Scientist: The target is holo-[acyl-carrier-protein] synthase: MIIGVGVDIVEITRIAKILAGRGDKFLQRIFTGKELEVMPLKPATVAGRFAAKEAVVKALGVGIGLISWQEIEIIKDKLGKPKVKLTGKALKRAKVLGIAKIHLSISHSKTQAVAYVIGEG

The starting antibody Fv, with heavy (HC) and light (LC) chains each numbered sequentially, is: VH: EVQLVQSGAEVKKPGESLKISCKGSGYTFTDDDIGWVRQMPGKGLEWMGDILIEISLITYSEKFKVQVTISADKSISTAYLQWSSLKASDTAMYYCARDGYVPGDLLSGGLGYWGQGTLVTVSS VL: DIVMTQTPLSLSVTPGQPASISCRSSQSLLNKIFNKNLHWYLQKPGQSPQLLIYKISNRFSGVPDRFSGSGSGTDFTLKISRVEAEDVGVYYCSQGFRLPHTFGQGTKVEIK

Predicted starting complex, target first:
């Protein structure tokens, strides 16, 4: 049963500007250490992963003030498919909603990244 | 000269709201971030969170999340720390500090310029 | 959270003698992406903290050259080559490598 859906679109040039300026602070606040160890720091990749986190927040039906960005971790599996891992209050919220599995797809054009999330019970 | 001027000392009762301010001058306010640091009486320093002013990205230490609100008003170069309902355990000195700048270098968690502090006392 | 552990927690120094404060992090602070964000502060009695050393070894503006920082990985040191009366206060190390940013417990330096 589908319990929550989220979609988000991020302009790649916005991410490129952030990375050119204070990218280290942005990355430190949005991504976990595990994510940063394995993730290519190209603007399109970062935009896709940020859009994915935004889409998860929307699927959970709460604001980022309740949960933090680092409670939503996006790591690729052996086949290169992005997977969502929740911790802390994000995980608690998913349990309250009855979400047992989160499906994620990320795509981008030359200018935009999009992420689509389905929370399944 | 770079300055961070904080609002004055506050004496409050439990359950009351409070918003304290930190006004930056002598630099372009949006060039850097404002962090908030708590020092309980007789204790060390605790990073509470910060706001990356240019992109309005607010981050909290988990200990302080939902207990306080960090915000800023770019038009008047001012950052804020706010409680909706104070507790006696909120009694402390609160500092704002400019994070990530020294002349000729960029930092993370390097608090180069500090406000004078705002003493908040919460008692019945 | 990265725990920052300072030793000693208290130090009584004869004027003109050297002093050394150790700071150990629970995780390495060296990484290809985030690097060297280990800082030292002094809080003099009744004052706001002030930055002394940033990124392990760089003196902040106006800091006398008797202060120096060194270290790598998990082990960092602040040295004062000749302690003066104005150097009394509480010294803190901090890391800006990961969130939340964290401080050591502080080292109180006194003149004996």
């Amino acid at each position: 049963m589908i319990i929550g859906v989220g979609v988000d679109i991020v302009e790649i040039t916005r991410i490129a500007k952030i990375l050119a300026g204070r990218g280290d602070k942005f990355l430190q606040r949005i991504f976990t250490g595990k994510e940063l160890e394995v993730m290519p720091l190209k603007p399109a990749t970062v935009a896709g992963r940020f859009a994915a986190k935004e889409a998860v927040v929307k699927a959970l039906g709460v604001g980022i003030g309740l949960i933090s960005w680092q409670e939503i971790e996006i790591i690729k599996d052996k086949l290169g498919k992005p997977k969502v891992k929740l911790t802390g209050k994000a995980l608690k919220r998913a349990k309250v909603l009855g979400i047992a599995k989160i499906h994620l797809s990320i795509s981008h054009s030359k200018t935009q990244a999009v992420a689509y999330v389905i929370g399944e019970g | 000269e770079v300055q961070l001027v904080q609002s004055g000392a506050e004496v409050k009762k439990p359950g009351e709201s409070l918003k304290i301010s930190c006004k930056g001058s002598g630099y372009t306010f949006t060039d850097d971030d404002i962090g908030w640091v708590r020092q309980m009486p007789g204790k060390g320093l605790e990073w509470m969170g910060d706001i990356l002013i240019e992109i309005s990205l607010i981050t909290y230490s988990e200990k302080f999340k939902v207990q306080v609100t960090i915000s800023a008003d770019k038009s008047i170069s001012t950052a804020y720390l706010q409680w909706s309902s104070l507790k006696a355990s909120d009694t402390a000195m609160y500092y704002c500090a400019r994070d990530g700048y020294v002349p000729g270098d960029l930092l993370s968690g390097g608090l180069g310029y500090w406000g004078q502090g705002t003493l908040v006392t919460v008692s019945s | 959270d990265i725990v920052m552990t300072q030793t000693p927690l208290s130090l009584s120094v004869t004027p003109g003698q050297p002093a050394s404060i150790s700071c150990r992090s629970s995780q390495s602070l060296l990484n290809k992406i985030f690097n060297k964000n280990l800082h030292w502060y002094l809080q003099k009695p009744g004052q706001s903290p002030q930055l002394l050393i940033y990124k392990i070894s760089n003196r902040f503006s106006g800091v006398p050259d008797r202060f120096s920082g060194s270290g790598s990985g998990t082990d960092f040191t602040l040295k004062i080559s000749r302690v003066e009366a104005e150097d009394v206060g509480v010294y803190y190390c901090s890391q800006g490598f990961r969130l939340p940013h964290t401080f050591g417990q502080g080292t109180k330096v006194e003149i004996k």

Every structure and outcome here is computed, and none has been confirmed by experiment.

What does HC I55M do?

Colleague: Predicted affinity falls. HC I55, in CDR-H2, rests against target I18, whereas the methionine design has no reliable pose. A compact, branched side chain may suit that hydrophobic spot better than a long, flexible one.

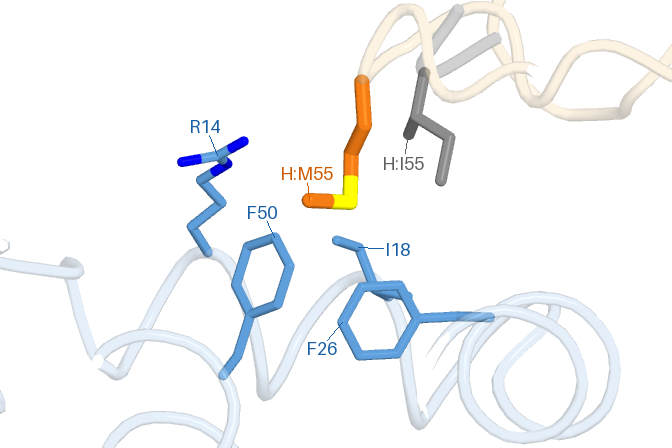
HC I55M beside target R14, I18, F26 and F50, with the old side chain gray, the new one orange and target residues blue. Each close-up shows one of several predicted models, with close polar atoms joined by dashes; some don't hold up in repeat predictions, and the text doesn't count them.

Scientist: And LC I33R, in CDR-L1?

Colleague: It lowers predicted affinity. The parent's isoleucine lies against target L36 and L41. The arginine design cannot be placed with confidence, but a charge is plausibly unwelcome beside those leucines.

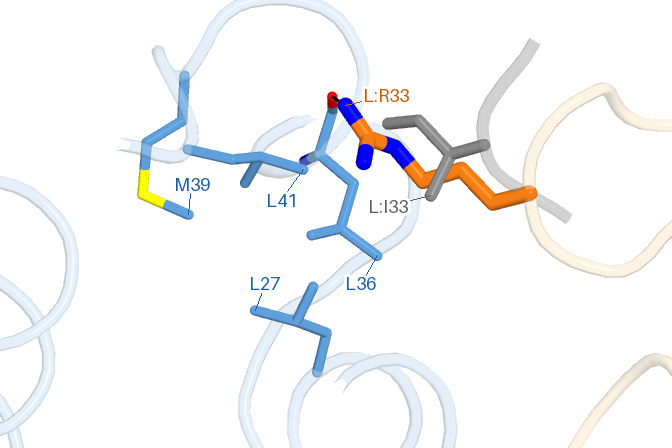
LC I33R with target L27, L36, M39 and L41.

Scientist: What about LC I33Y?

Colleague: Predicted affinity falls here too, and the pose is uncertain. Tyrosine and arginine are both larger and more polar than isoleucine, so target L36 and L41 may prefer a modest aliphatic partner.

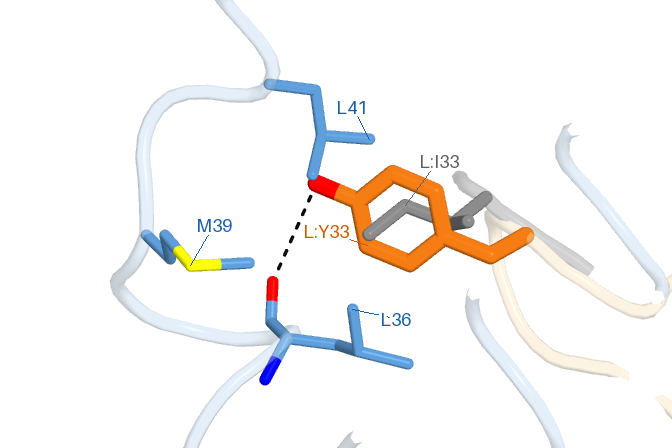
LC I33Y with target L36, M39 and L41.

Scientist: How does HC D32Y fare in CDR-H1?

Colleague: There is a fall in predicted affinity. The aspartate forms a salt bridge with target R22, which neutral tyrosine cannot do. That may be the cost, though the new contacts are unresolved.

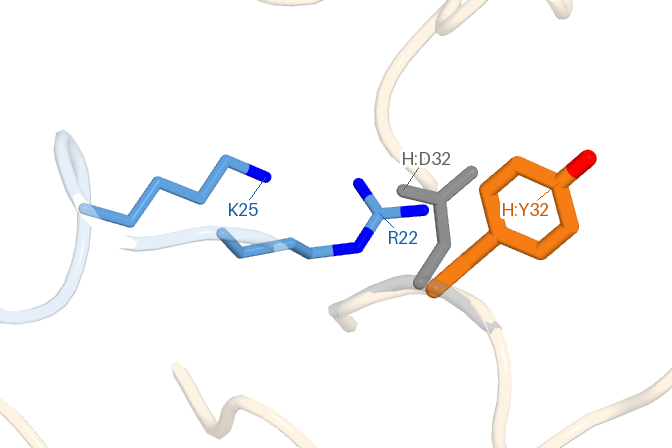
HC D32Y laid onto the parent's pose, with target R22 and K25.

Scientist: What happens with HC G100L, in CDR-H3?

Colleague: Predicted affinity drops. The glycine only grazes target R22 and K25, and the leucine design has no dependable pose, so the contacts leave this unexplained.

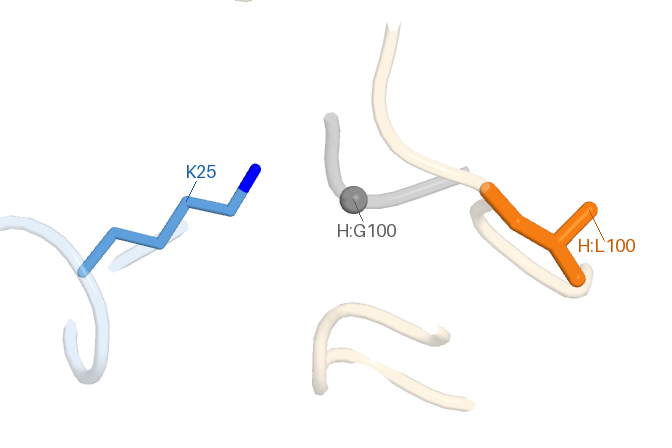
HC G100L laid onto the parent's pose, with target K25.

Scientist: And LC L99F, in CDR-L3?

Colleague: This design falls below the parent in predicted affinity. The leucine nestles against target Q28 and R29. A rigid ring may fit there less well, although its placement is uncertain.

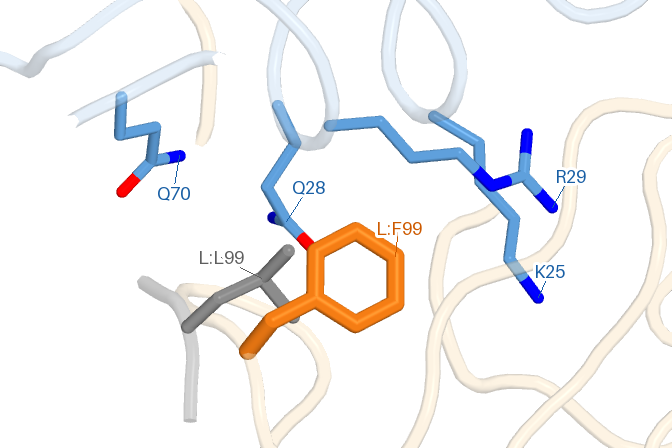
LC L99F with target K25, Q28, R29 and Q70.

Scientist: What comes of HC D50Q, in CDR-H2?

Colleague: Predicted affinity falls sharply, so the starting design remains the parent. HC D50 makes a salt bridge to target R29. No convincing pose emerges with glutamine, which can hydrogen-bond but is neutral, suggesting that the charge matters.

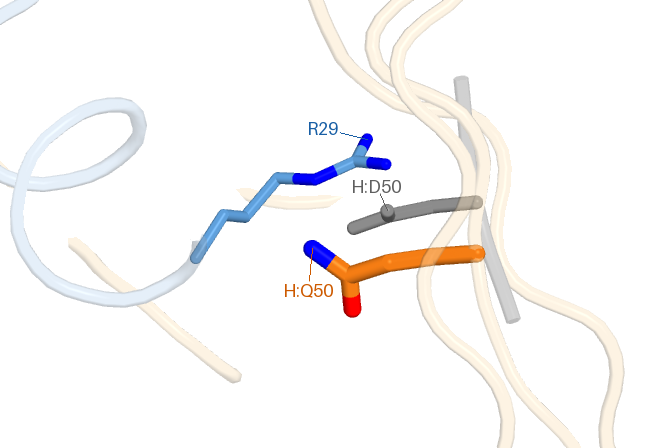
HC D50Q with target R29.

Scientist: How about HC D33S, in CDR-H1?

Colleague: Predicted affinity rises sharply, and this design becomes the parent. The aspartate lies against target K25 and forms a salt bridge with it. Serine keeps the packing and makes a hydrogen bond instead, while HC D32 gains packing against target R22. Since HC D99 already pairs with that lysine, a small neutral partner may fit better than another acid.

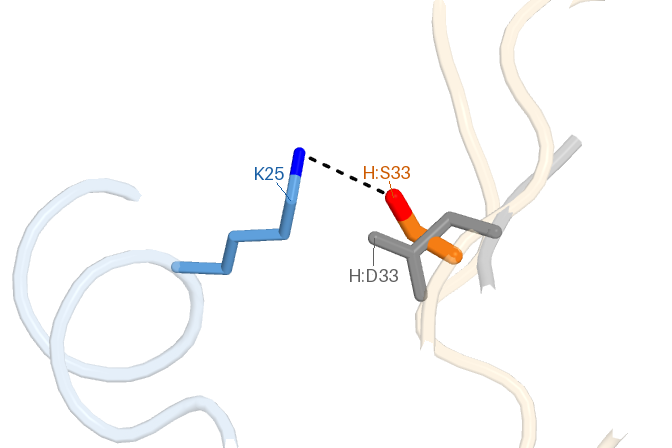
HC D33S with target K25.

Scientist: On that parent, what does HC L52Y do?

Colleague: It brings a large fall in predicted affinity. This CDR-H2 leucine sits among target R22, K25 and F26. Tyrosine may be too bulky for the space, though there is no trustworthy pose to show it.

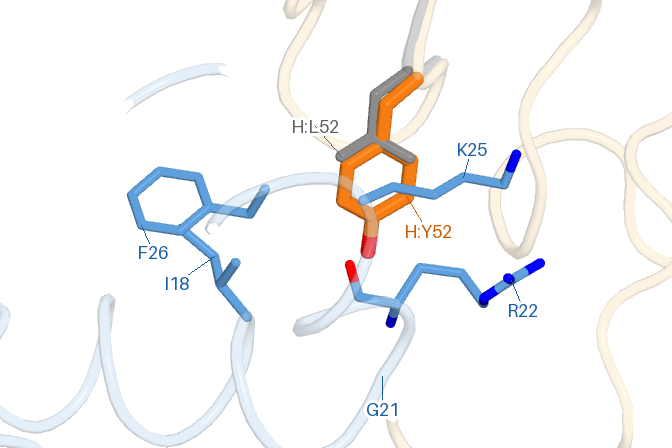
HC L52Y laid onto the parent's pose, with target I18, G21, R22, K25 and F26.

Scientist: And LC K32Y, in CDR-L1?

Colleague: Predicted affinity falls steeply. The lysine just brushes target E37. Tyrosine settles against target G33, while the hydrogen bond from HC S33 to target K25 disappears. The new contact may not repay the loss of that bond and of a positive charge near the glutamate.

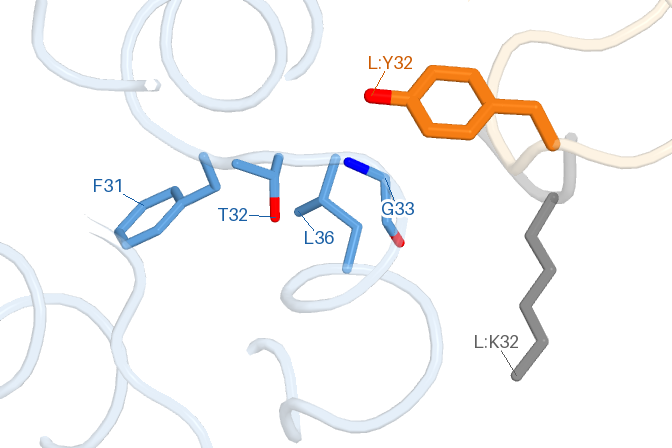
LC K32Y with target F31, T32, G33 and L36, the parent laid onto the new pose.

Scientist: What about HC L52I?

Colleague: Predicted affinity ends up far below the parent's. Where leucine reaches target R22, K25 and F26, isoleucine keeps only K25, and HC D32 also loses its packing against target R22. Taken with the tyrosine result, this suggests that leucine's particular shape matters beyond its hydrophobicity.

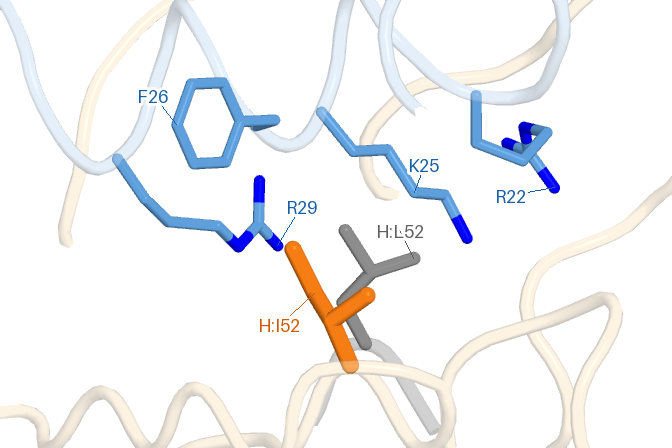
HC L52I with target R22, K25, F26 and R29.

Scientist: How does LC N37L, in CDR-L1, compare?

Colleague: It raises predicted affinity and is carried forward alongside HC D33S. Neither residue touches the target consistently in this comparison. Elsewhere, HC L52 loses its packing against target K25, and LC H101 its hydrogen bond to target Q28. These contacts do not explain the gain.

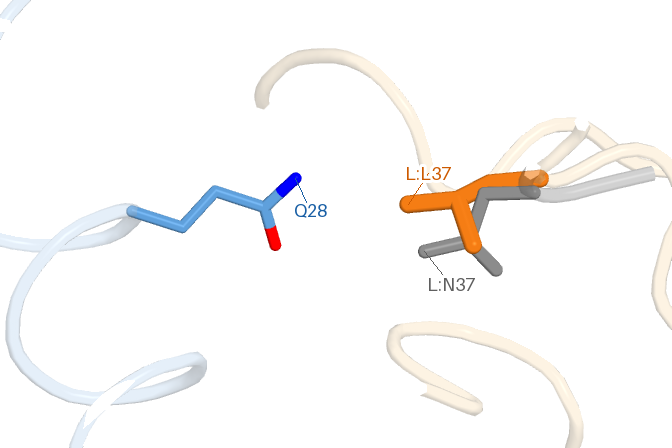
LC N37L with target Q28.

Scientist: What follows from HC D99S, in CDR-H3?

Colleague: A steep fall in predicted affinity. In the parent, this aspartate forms salt bridges with target R22 and K25, while the serine design has no settled pose. With HC position 33 already neutral, the charge here may be especially hard to spare.

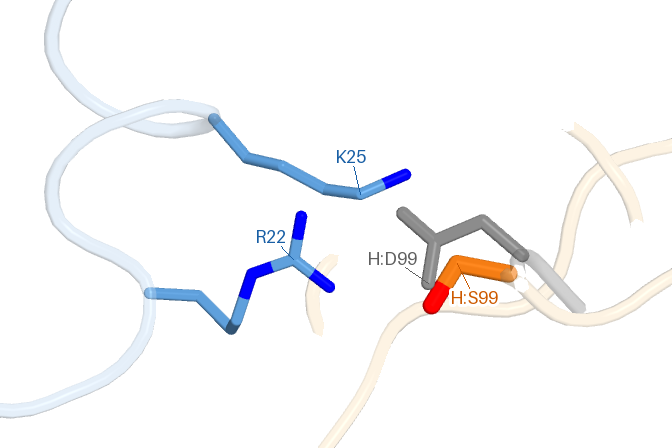
HC D99S laid onto the parent's pose, with target R22 and K25.

Scientist: And LC G96Q, in CDR-L3?

Colleague: Predicted affinity falls a long way. The backbone hydrogen bond to target Q28 survives, but other contacts shift. HC L52 and D99 gain packing against target K25, and HC L107 against target D24. Meanwhile, HC L57 loses its contact with target F26, HC L106 its contact with target D24, and HC S108 its hydrogen bond to target Q28. Making room for a side chain may disturb the neighbouring loops.

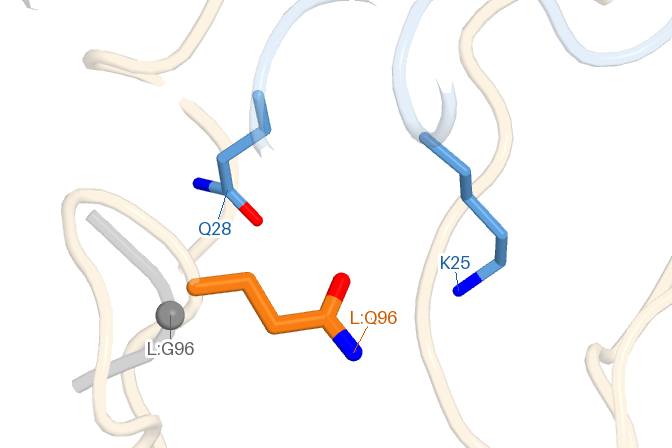
LC G96Q with target K25 and Q28.

Scientist: What does HC G100Y do?

Colleague: Predicted affinity rises, making this the parent. Neither glycine nor tyrosine holds a steady target contact here. However, HC D31 gains a backbone hydrogen bond to target R22, and HC L52 gains packing against target I18 and K25. The salt bridges from HC D32 to target R22 and HC E62 to target K89 go, as does the hydrogen bond from HC S33 to target K25. The benefit may be indirect, through loop shape. Leucine at this position belongs to a different parent, so side chain and background cannot be separated.

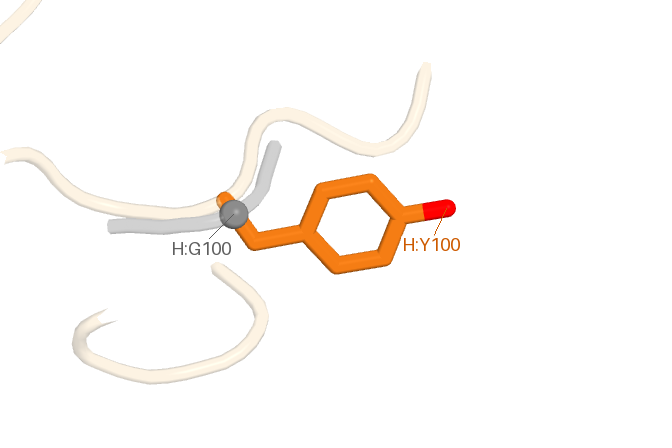
HC G100Y, the parent laid onto the new pose, with no target residue near enough to draw.

Scientist: And HC L106I, in CDR-H3?

Colleague: Predicted affinity is essentially unchanged, and the parent keeps its leucine. Both residues touch target L19 and form main-chain hydrogen bonds with target G21, R22 and G23. Isoleucine also reaches target L41, while HC L52 gains contact with target R22 and HC L107 with target G23. The shared backbone pairing may matter more than these additions.

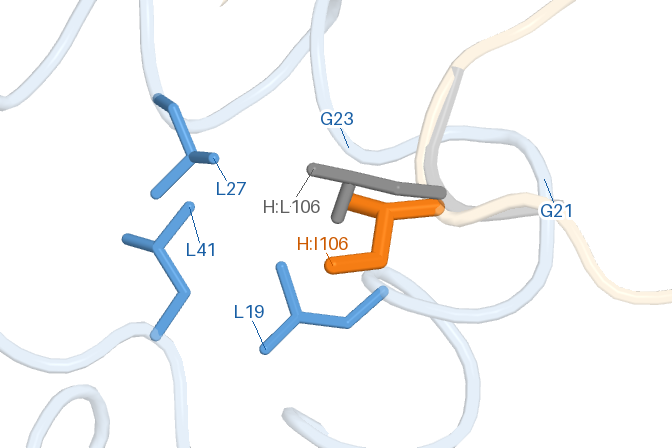
HC L106I with target L19, G21, G23, L27 and L41.

Scientist: Which design ranks highest overall?

Colleague: The one carrying HC D33S, HC G100Y and LC N37L, with predicted affinity far above the start. Its sequence is: VH: EVQLVQSGAEVKKPGESLKISCKGSGYTFTDDSIGWVRQMPGKGLEWMGDILIEISLITYSEKFKVQVTISADKSISTAYLQWSSLKASDTAMYYCARDYYVPGDLLSGGLGYWGQGTLVTVSS VL: DIVMTQTPLSLSVTPGQPASISCRSSQSLLNKIFNKLLHWYLQKPGQSPQLLIYKISNRFSGVPDRFSGSGSGTDFTLKISRVEAEDVGVYYCSQGFRLPHTFGQGTKVEIK

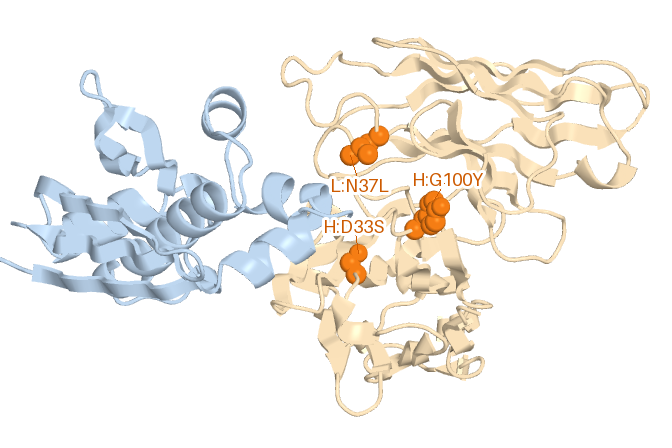
The whole final complex, with the target pale blue, the binder pale orange and the side chains at HC D33S, HC G100Y and LC N37L as orange spheres.

Scientist: So what does this target want from a binder?

Colleague: The predictions favor well-placed acids facing its basic helical surface. In the final complex, HC D50 pairs with target K25 and R29, and HC D99 with target K25. HC D31 and E54 meet target K17 and R14 respectively, though no mutation tests them. At HC position 33, small, neutral serine is preferred to aspartate.

Around those charges, the predictions favor aliphatic side chains of particular shapes: HC L52 and I55 against target I18 and F26, LC I33 against target L36, and LC L99 against target Q28 and R29. The CDR-H3 backbone pairs with the target loop from G21 to G23, with leucine or isoleucine tolerated at HC position 106, and the CDR-L3 backbone holds target Q28. HC Y100 is favored without a steady contact, and LC L37, also favored, touches target D24 in the final complex.

The predictions argue against neutralizing HC D50 or D99, reshaping HC L52, lengthening HC I55, enlarging LC I33, G96 or L99, and placing tyrosine at position 32 of either chain.